Client: My target is an AlpA family transcriptional regulator from Hyphomicrobiales: MPRTSGRIETISWVPRGLCKEEAAYYIGVGTTKFDELVADRRMPRGKKIDGRIVWDRVQLDMAFSDLAEAGENAIDAALRKAG

The starting design is an antibody Fv: VH: EVQLVESGGGLVQPGGSLRLSCAASGFTFSTYGMNWVRQAPGKGLEWVGEIDEKLFNYTTHYAESVKGRFTISRDDSKNSLYLQMNSLKTEDTAVYYCARFPSPDGKTTDPEYRKAPWGQGTTVTVSS VL: DIVMTQTPLSLSVTPGQPASISCKSSQSLLRSFAPTPLNWVLQKPGQSPQRLIYEVSKRDSGVPDRFSGSGSGTDFTLKISRVEAEDVGVYYCMQQGAHSTFGQGTKLEIK

The predicted pose of the binder on its target:
Amino acid sequence: MPRTSGRIETISWVPRGLCKEEAAYYIGVGTTKFDELVADRRMPRGKKIDGRIVWDRVQLDMAFSDLAEAGENAIDAALRKAG
Amino acid sequence: EVQLVESGGGLVQPGGSLRLSCAASGFTFSTYGMNWVRQAPGKGLEWVGEIDEKLFNYTTHYAESVKGRFTISRDDSKNSLYLQMNSLKTEDTAVYYCARFPSPDGKTTDPEYRKAPWGQGTTVTVSS
Amino acid sequence: DIVMTQTPLSLSVTPGQPASISCKSSQSLLRSFAPTPLNWVLQKPGQSPQRLIYEVSKRDSGVPDRFSGSGSGTDFTLKISRVEAEDVGVYYCMQQGAHSTFGQGTKLEIK
């Protein structure tokens, strides 16, 4: 997901700001699923920049870590989020 | 001078329908999510539902007590929020407020985003 | 889904004395990616509700600094350091999520 002009070829940056397609790809889902996760508040709504929405990759990492583990019950999920 | 003004309340029989409106002014309505909240006589506040702005696909959420009976919609060209209430019950009797709840994960540097205006309310009475 | 439980439900305070209202949520409101969406709302007699506190502890514009919010996770508190006559009304905590929910309200009166 390069967003740089390529002017600094000896340095490779991981993008901080992601568009919807990049954000969905980053967390491993399609854009339809990503929209659902945002709508039910499992993912952040992003930052509004002049009519665009840009996702902060750090926020996506944090939100992804908050997601329930496979096979996790509600009690275990609540204990994990409380920690 | 942000303002929200509800209208359309009245007396209706159980099983009837009613459509409430909320006229918004003093802010760019199309960029904010909107909410309906009600208060039965002598009771506390109860959230009814929300509708997101266009940027978030106009997604709606409803309290379980009204799901399937109430529909929230908006018309951004008219700066208006609507609540269509069907299959009304006596427990739906309340003052209905429209309100703008700022997103808790939205921009916090814009003073406008921190405003949380409420309307004056419109009364719905569901009675035989 | 998230139940907000307030205590006490009624509070009678001598002017100039402190007041404290507790709010507990049925599940944690903590999110690692965003501030906790816990608000305090006041409804003065005969008026529409108005928000006082957002994000647990941040005061809205025009709210006196005698109002303070605190807490985390499931336990939240609103404090008024010196109650004044204008503070009379019903105080609600509210969590703001995909489904927003209010506490039952705490009626504050002056002795």

How does it sit on the target?

Consultant: All structures and binding effects here come from computation, not measurement. H: and L: mark the heavy and light chains, target residues have no prefix, and numbering runs sequentially along each chain.

CDR-H2 meets a basic patch, with salt bridges from H:E50 to R41, H:D52 to R45, and H:E53 to R45 and K48. H:L55 rests against K48 and I53, and H:F56 against R45 and I53. Hydrogen bonds join H:T31 to K48, H:H61 to A39, and H:D105 to the R45 backbone.

In CDR-L1, L:S32 hydrogen-bonds to M62 and D66, while L:F33 covers P44 and A63 and bonds through its backbone to Q59. L:A98 lies against D40.

Client: What happens with H:D52S/H:F56Y/H:T59D/H:D105S?

Consultant: The set is predicted to be tolerated, without a gain, so the start remains the incumbent. The antibody sits differently. H:S52 lacks the salt bridge to R45, but H:D59 forms one. H:Y56 lies against R41, M43, P44 and A63, and H:S105 bonds to the D66 backbone. With so much rearranged, no replacement can be judged individually.

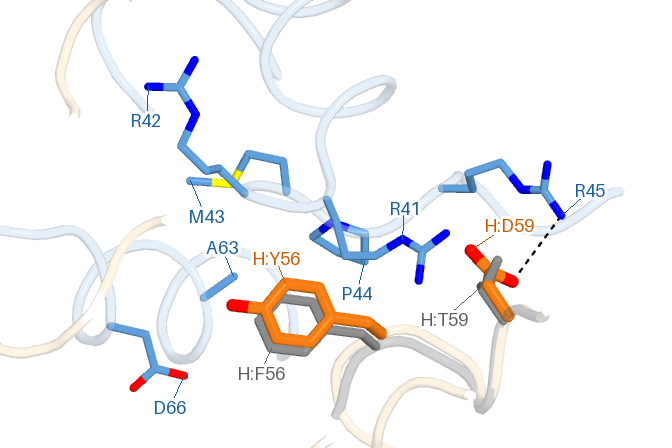
H:F56Y/H:T59D near R41, P44 and R45, with the old binder laid onto the new pose, old side chains gray, new ones orange and target residues blue. Here and below, any dashes link polar atoms that lie close in one sampled model; only those that persist from model to model count as bonds in the text.

Client: And L:S32K?

Consultant: It is predicted to weaken binding. The serine bonds to D66 and the M62 backbone, whereas the lysine design cannot be placed reliably. Lysine might seem a natural partner for acidic D66, but it is probably too long to reproduce those close hydrogen bonds.

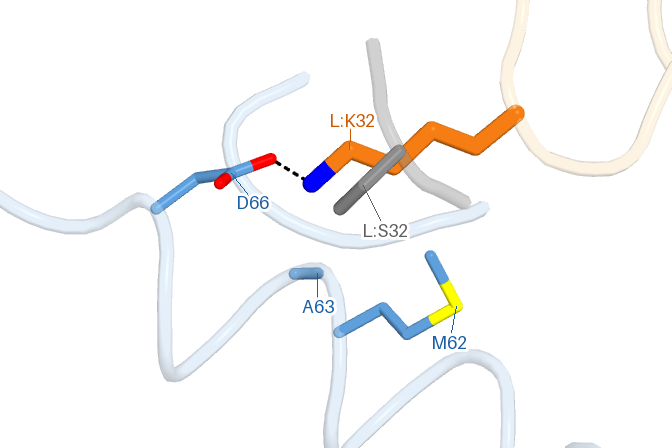
L:S32K beside target residues M62, A63 and D66.

Client: What about H:F56Y alone?

Consultant: This is predicted to stabilize the complex, and becomes the incumbent. The ring keeps its contacts with R45 and I53, reaches K48, and gains a hydrogen bond to the R45 backbone. The added hydroxyl likely supplies a polar anchor without sacrificing aromatic packing.

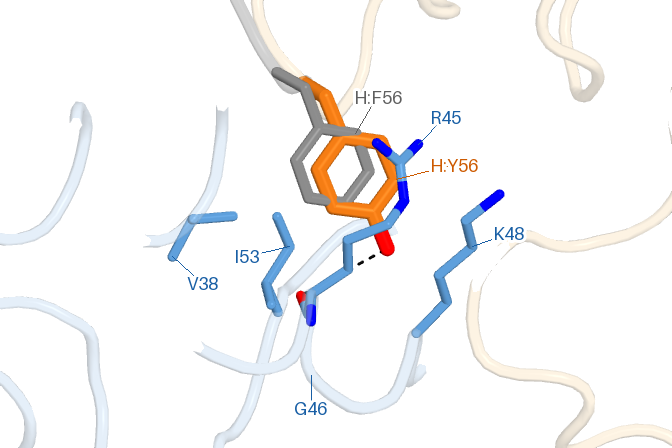
H:F56Y among V38, R45, G46, K48 and I53.

Client: How does H:T59E fare?

Consultant: It is predicted to be severely damaging. This CDR-H2 threonine only grazes A39, yet glutamate leaves no dependable binding arrangement. So faint a contact does not explain so large a loss.

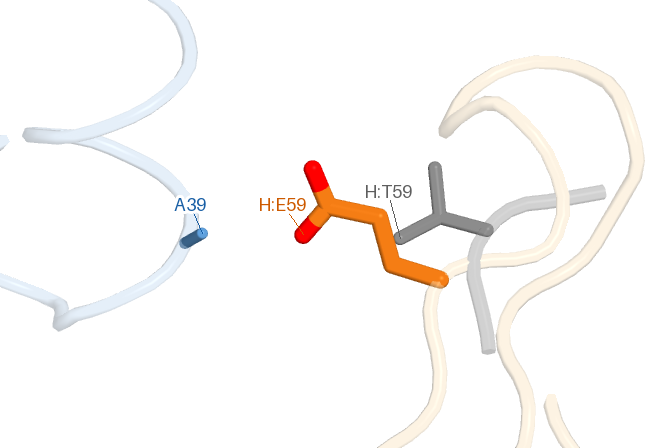
H:T59E next to target residue A39.

Client: And H:T31S/H:E53R/H:Y56F/L:R31Y?

Consultant: Binding is predicted to weaken greatly, and the antibody's placement becomes uncertain. H:E53R puts a positive charge where glutamate pairs with R45 and K48, which plausibly causes repulsion. H:Y56F also undoes the favorable hydroxyl, though the blame cannot be divided among the replacements.

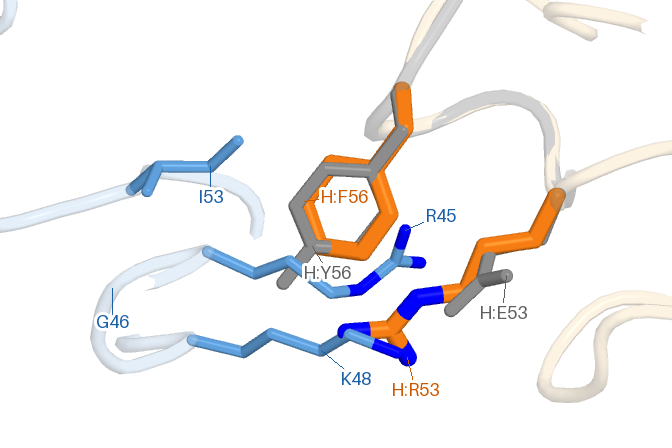
H:Y56F/H:E53R near R45, K48 and I53, with the variant laid onto the earlier design's pose.

Client: What does H:L55W/H:Y56N/L:R31N/L:S32A do?

Consultant: It is predicted to destabilize the complex sharply. No trustworthy structure emerges, so I can only reason from the old contacts. The design removes the ring against R45, adds bulk beside K48 and I53, and drops the serine hydroxyl near M62 and D66, possibly disturbing both chains' grip.

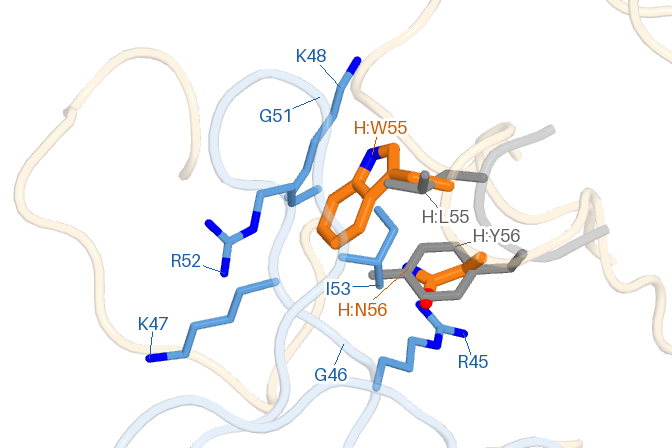
H:L55W/H:Y56N with target residues including R45, K48 and I53.

Client: How about H:E53W/H:Y56G/H:P104D/L:A98Y?

Consultant: This combination is predicted to be highly damaging, with no clear way to dock. It gives up the H:E53 salt bridges, the tyrosine's contacts and the proline against R41 and R45, and may crowd D40 with a large ring. Any of these could contribute.

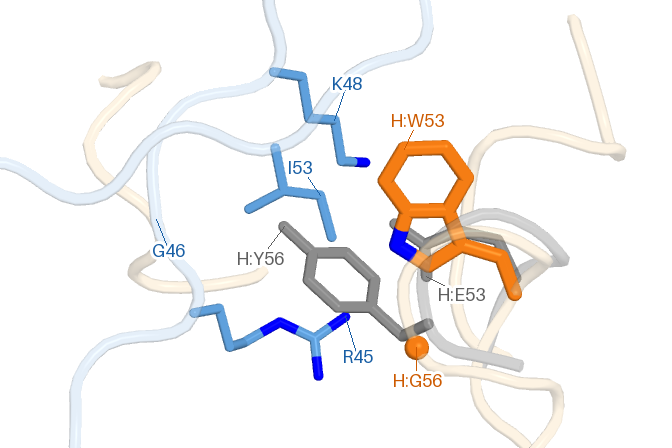
H:Y56G/H:E53W near R45, K48 and I53, with the variant superimposed on the earlier design's pose.

Client: What of L:G97M, in CDR-L3?

Consultant: It is predicted to weaken binding. Methionine, like glycine, merely brushes R41, while H:Y56 loses contact with K48 and L:A98 with D40. Accommodating a side chain here may shift the interface for nothing in return.

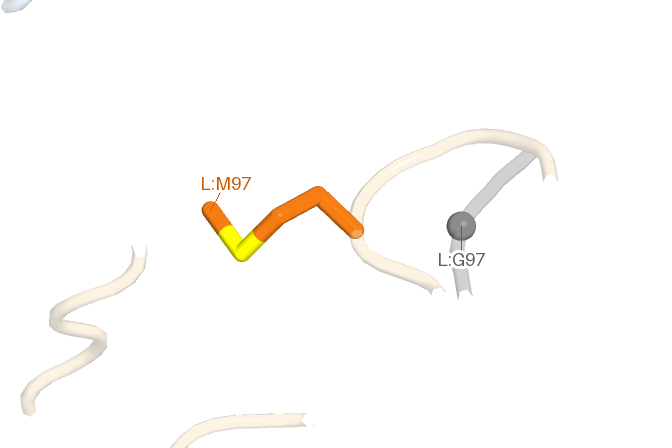
L:G97M, with the old binder laid onto the new pose and no target residue close enough to draw.

Client: And H:E53Y/H:Y56S/H:D105Y/L:R31E?

Consultant: Together they are predicted to destabilize the complex severely, so the incumbent still carries only H:F56Y. The new contacts are uncertain, but all the replaced heavy-chain residues engage R45. Dismantling that arginine's surroundings is a plausible cause.

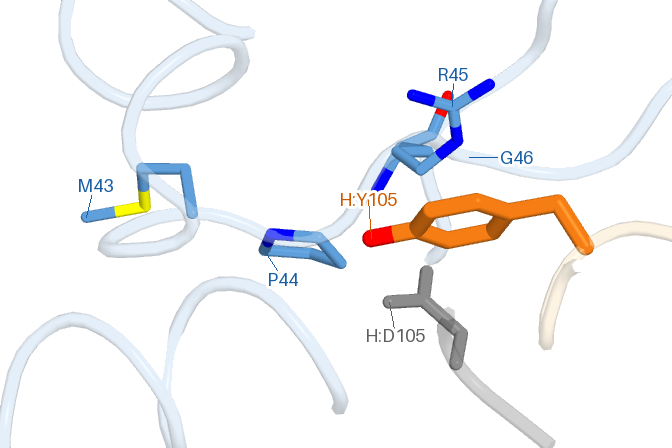
H:D105Y beside M43, P44, R45 and G46, with the variant laid onto the earlier design's pose.

Client: What happens with H:L55D?

Consultant: It is predicted to strengthen binding, and joins H:F56Y in the incumbent. Leucine simply leans on K48 and I53, whereas aspartate forms a salt bridge with K48 and still touches I53. Matching the lysine's charge appears to suit this spot.

The neighbors adjust too. H:T31 and H:E53 lose their bonds to K48, H:T59 settles against A39, and H:Y56 reaches V38 while moving its hydrogen bond from the backbone of R45 to that of G46.

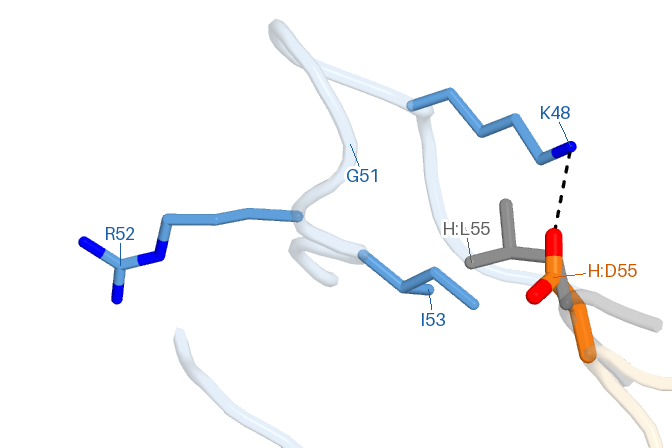
H:L55D beside K48, G51, R52 and I53.

Client: How does H:S103Y, in CDR-H3, compare?

Consultant: It is predicted to be neutral and is not kept. Serine has no steady contact, while tyrosine lies against R41 and R45. However, H:P104 loses those same arginines and H:D105 loses P44, so the ring seems to trade one set of contacts for another.

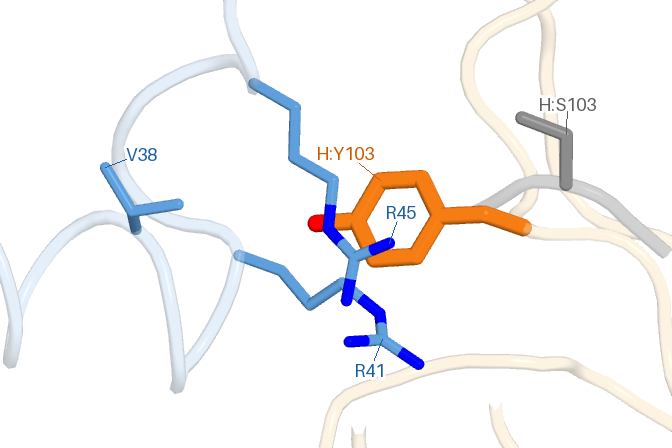
H:S103Y with V38, R41 and R45.

Client: And H:G33D/H:D52Q/H:S103Y/H:K107F?

Consultant: This design is predicted to be strongly advantageous and becomes the incumbent. Previously idle positions now engage: H:D33 in CDR-H1 forms a salt bridge with R45, H:Y103 rests against R41 and R45, and H:F107 covers G46, K47 and Q59. H:Q52 gives up the R45 salt bridge for a hydrogen bond to the A39 backbone. H:E53 regains K48, though the H:P104 contacts and the H:D105 contact with P44 are again lost.

The benefit may come from widening the interface while preserving acidic partners for R45. H:S103Y alone brings no gain, and the other replacements are not isolated, so credit belongs to the set.

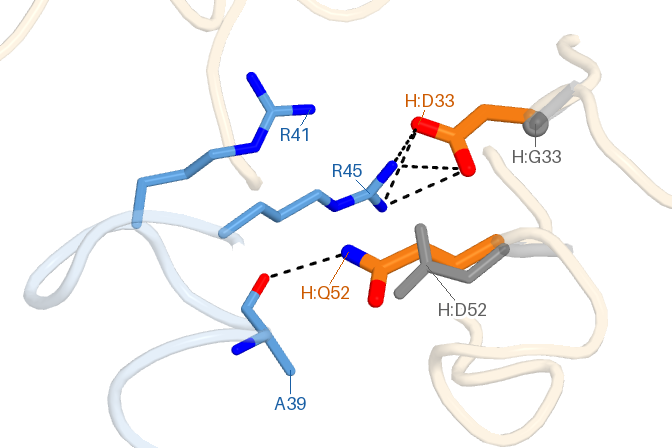
H:D52Q/H:G33D near A39, R41 and R45.

Client: What about H:D33L/H:Y56D/L:S32D/L:A98D?

Consultant: It is predicted to weaken binding drastically, leaving no reliable placement. The H:D33 salt bridge and the H:Y56 ring disappear, and new aspartates arrive at positions facing D66 and D40. Repulsion may contribute, since the light chain meets acidic residues there.

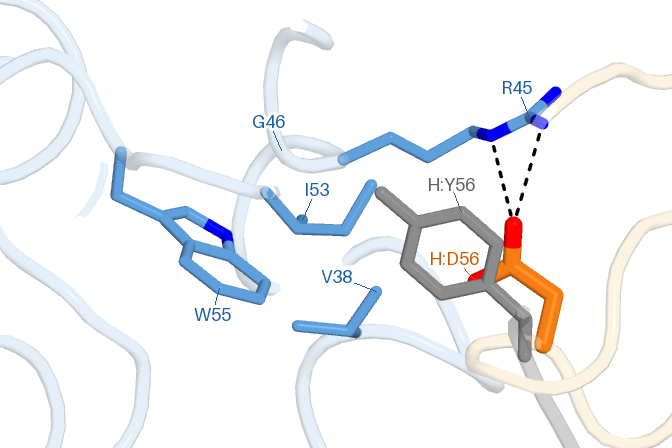
H:Y56D among V38, R45, G46, I53 and W55.

Client: And L:A98S?

Consultant: Serine is predicted to be tolerated, with no advantage, so the incumbent stands. It sits against D40 just as alanine does, and its hydroxyl finds no new bond to the target.

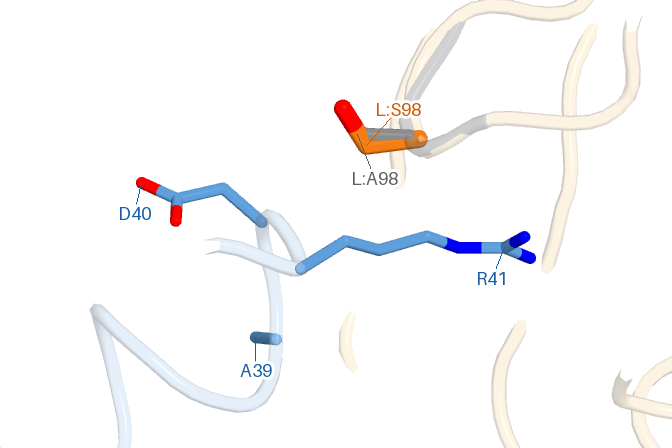
L:A98S beside A39, D40 and R41.

Client: What does L:F33W do?

Consultant: It is predicted to leave binding about the same, and phenylalanine stays. Tryptophan retains P44, M62, A63, D66 and the backbone bond to Q59, and adds R41 and M43. The smaller ring may already provide most of the useful packing.

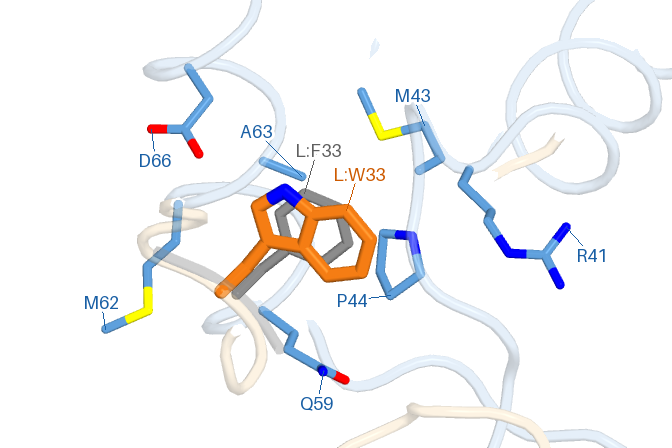
L:F33W with target residues including R41, M43, P44 and A63.

Client: How does H:Y56L fare?

Consultant: This replacement is predicted to destabilize the complex. Leucine still touches V38 and R45 but cannot make tyrosine's hydrogen bond to the G46 backbone. H:F107 also loses G46, and L:Q96 its backbone bond to R41. As with phenylalanine, hydrophobic contact alone seems to offer less than a ring bearing a hydroxyl.

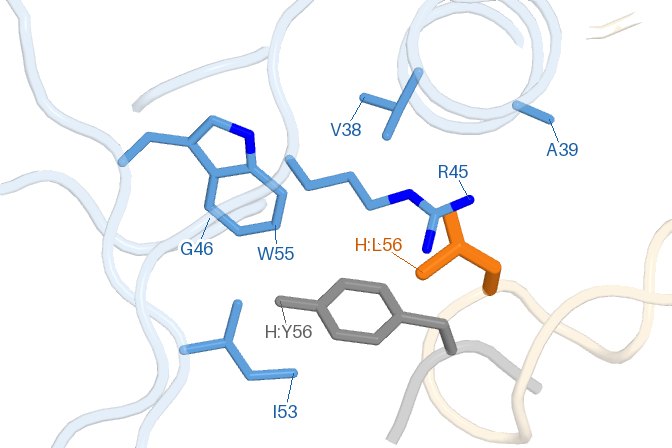
H:Y56L with target residues including V38, R45 and G46.

Client: Which design comes out best overall?

Consultant: The incumbent, carrying H:G33D/H:D52Q/H:L55D/H:F56Y/H:S103Y/H:K107F, is predicted to bind far more strongly than the start, and its interface is modelled with confidence. Its sequence is: VH: EVQLVESGGGLVQPGGSLRLSCAASGFTFSTYDMNWVRQAPGKGLEWVGEIQEKDYNYTTHYAESVKGRFTISRDDSKNSLYLQMNSLKTEDTAVYYCARFPYPDGFTTDPEYRKAPWGQGTTVTVSS VL: DIVMTQTPLSLSVTPGQPASISCKSSQSLLRSFAPTPLNWVLQKPGQSPQRLIYEVSKRDSGVPDRFSGSGSGTDFTLKISRVEAEDVGVYYCMQQGAHSTFGQGTKLEIK

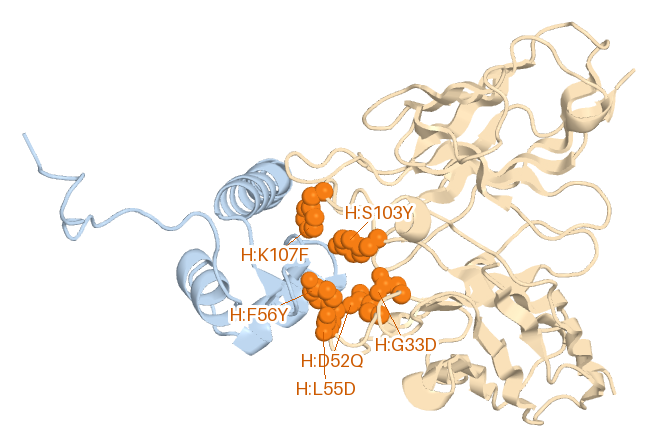
The whole final complex, with the target pale blue, the binder pale orange and side chains that differ from the start as orange spheres.

Client: So what does this target want from a binder?

Consultant: The predictions favor acidic side chains facing its basic patch: H:E50 at R41, H:D33 and H:E53 at R45, and H:E53 and H:D55 at K48. They favor tyrosine at H:56, which both packs and bonds to the target backbone. H:D33, H:Q52 and the CDR-H3 rings H:Y103 and H:F107 are supported as a group.

On the light chain, they favor a small hydrogen-bonding residue at L:32, phenylalanine or tryptophan at L:33, glycine at L:97, and alanine or serine at L:98.

They argue against lysine at L:32, methionine at L:97 and glutamate at H:59, even though the last two positions hardly touch the target at the start. Less certainly, because the evidence comes from combined replacements, they also argue against stripping R45 of its partners or placing acids opposite D40 and D66.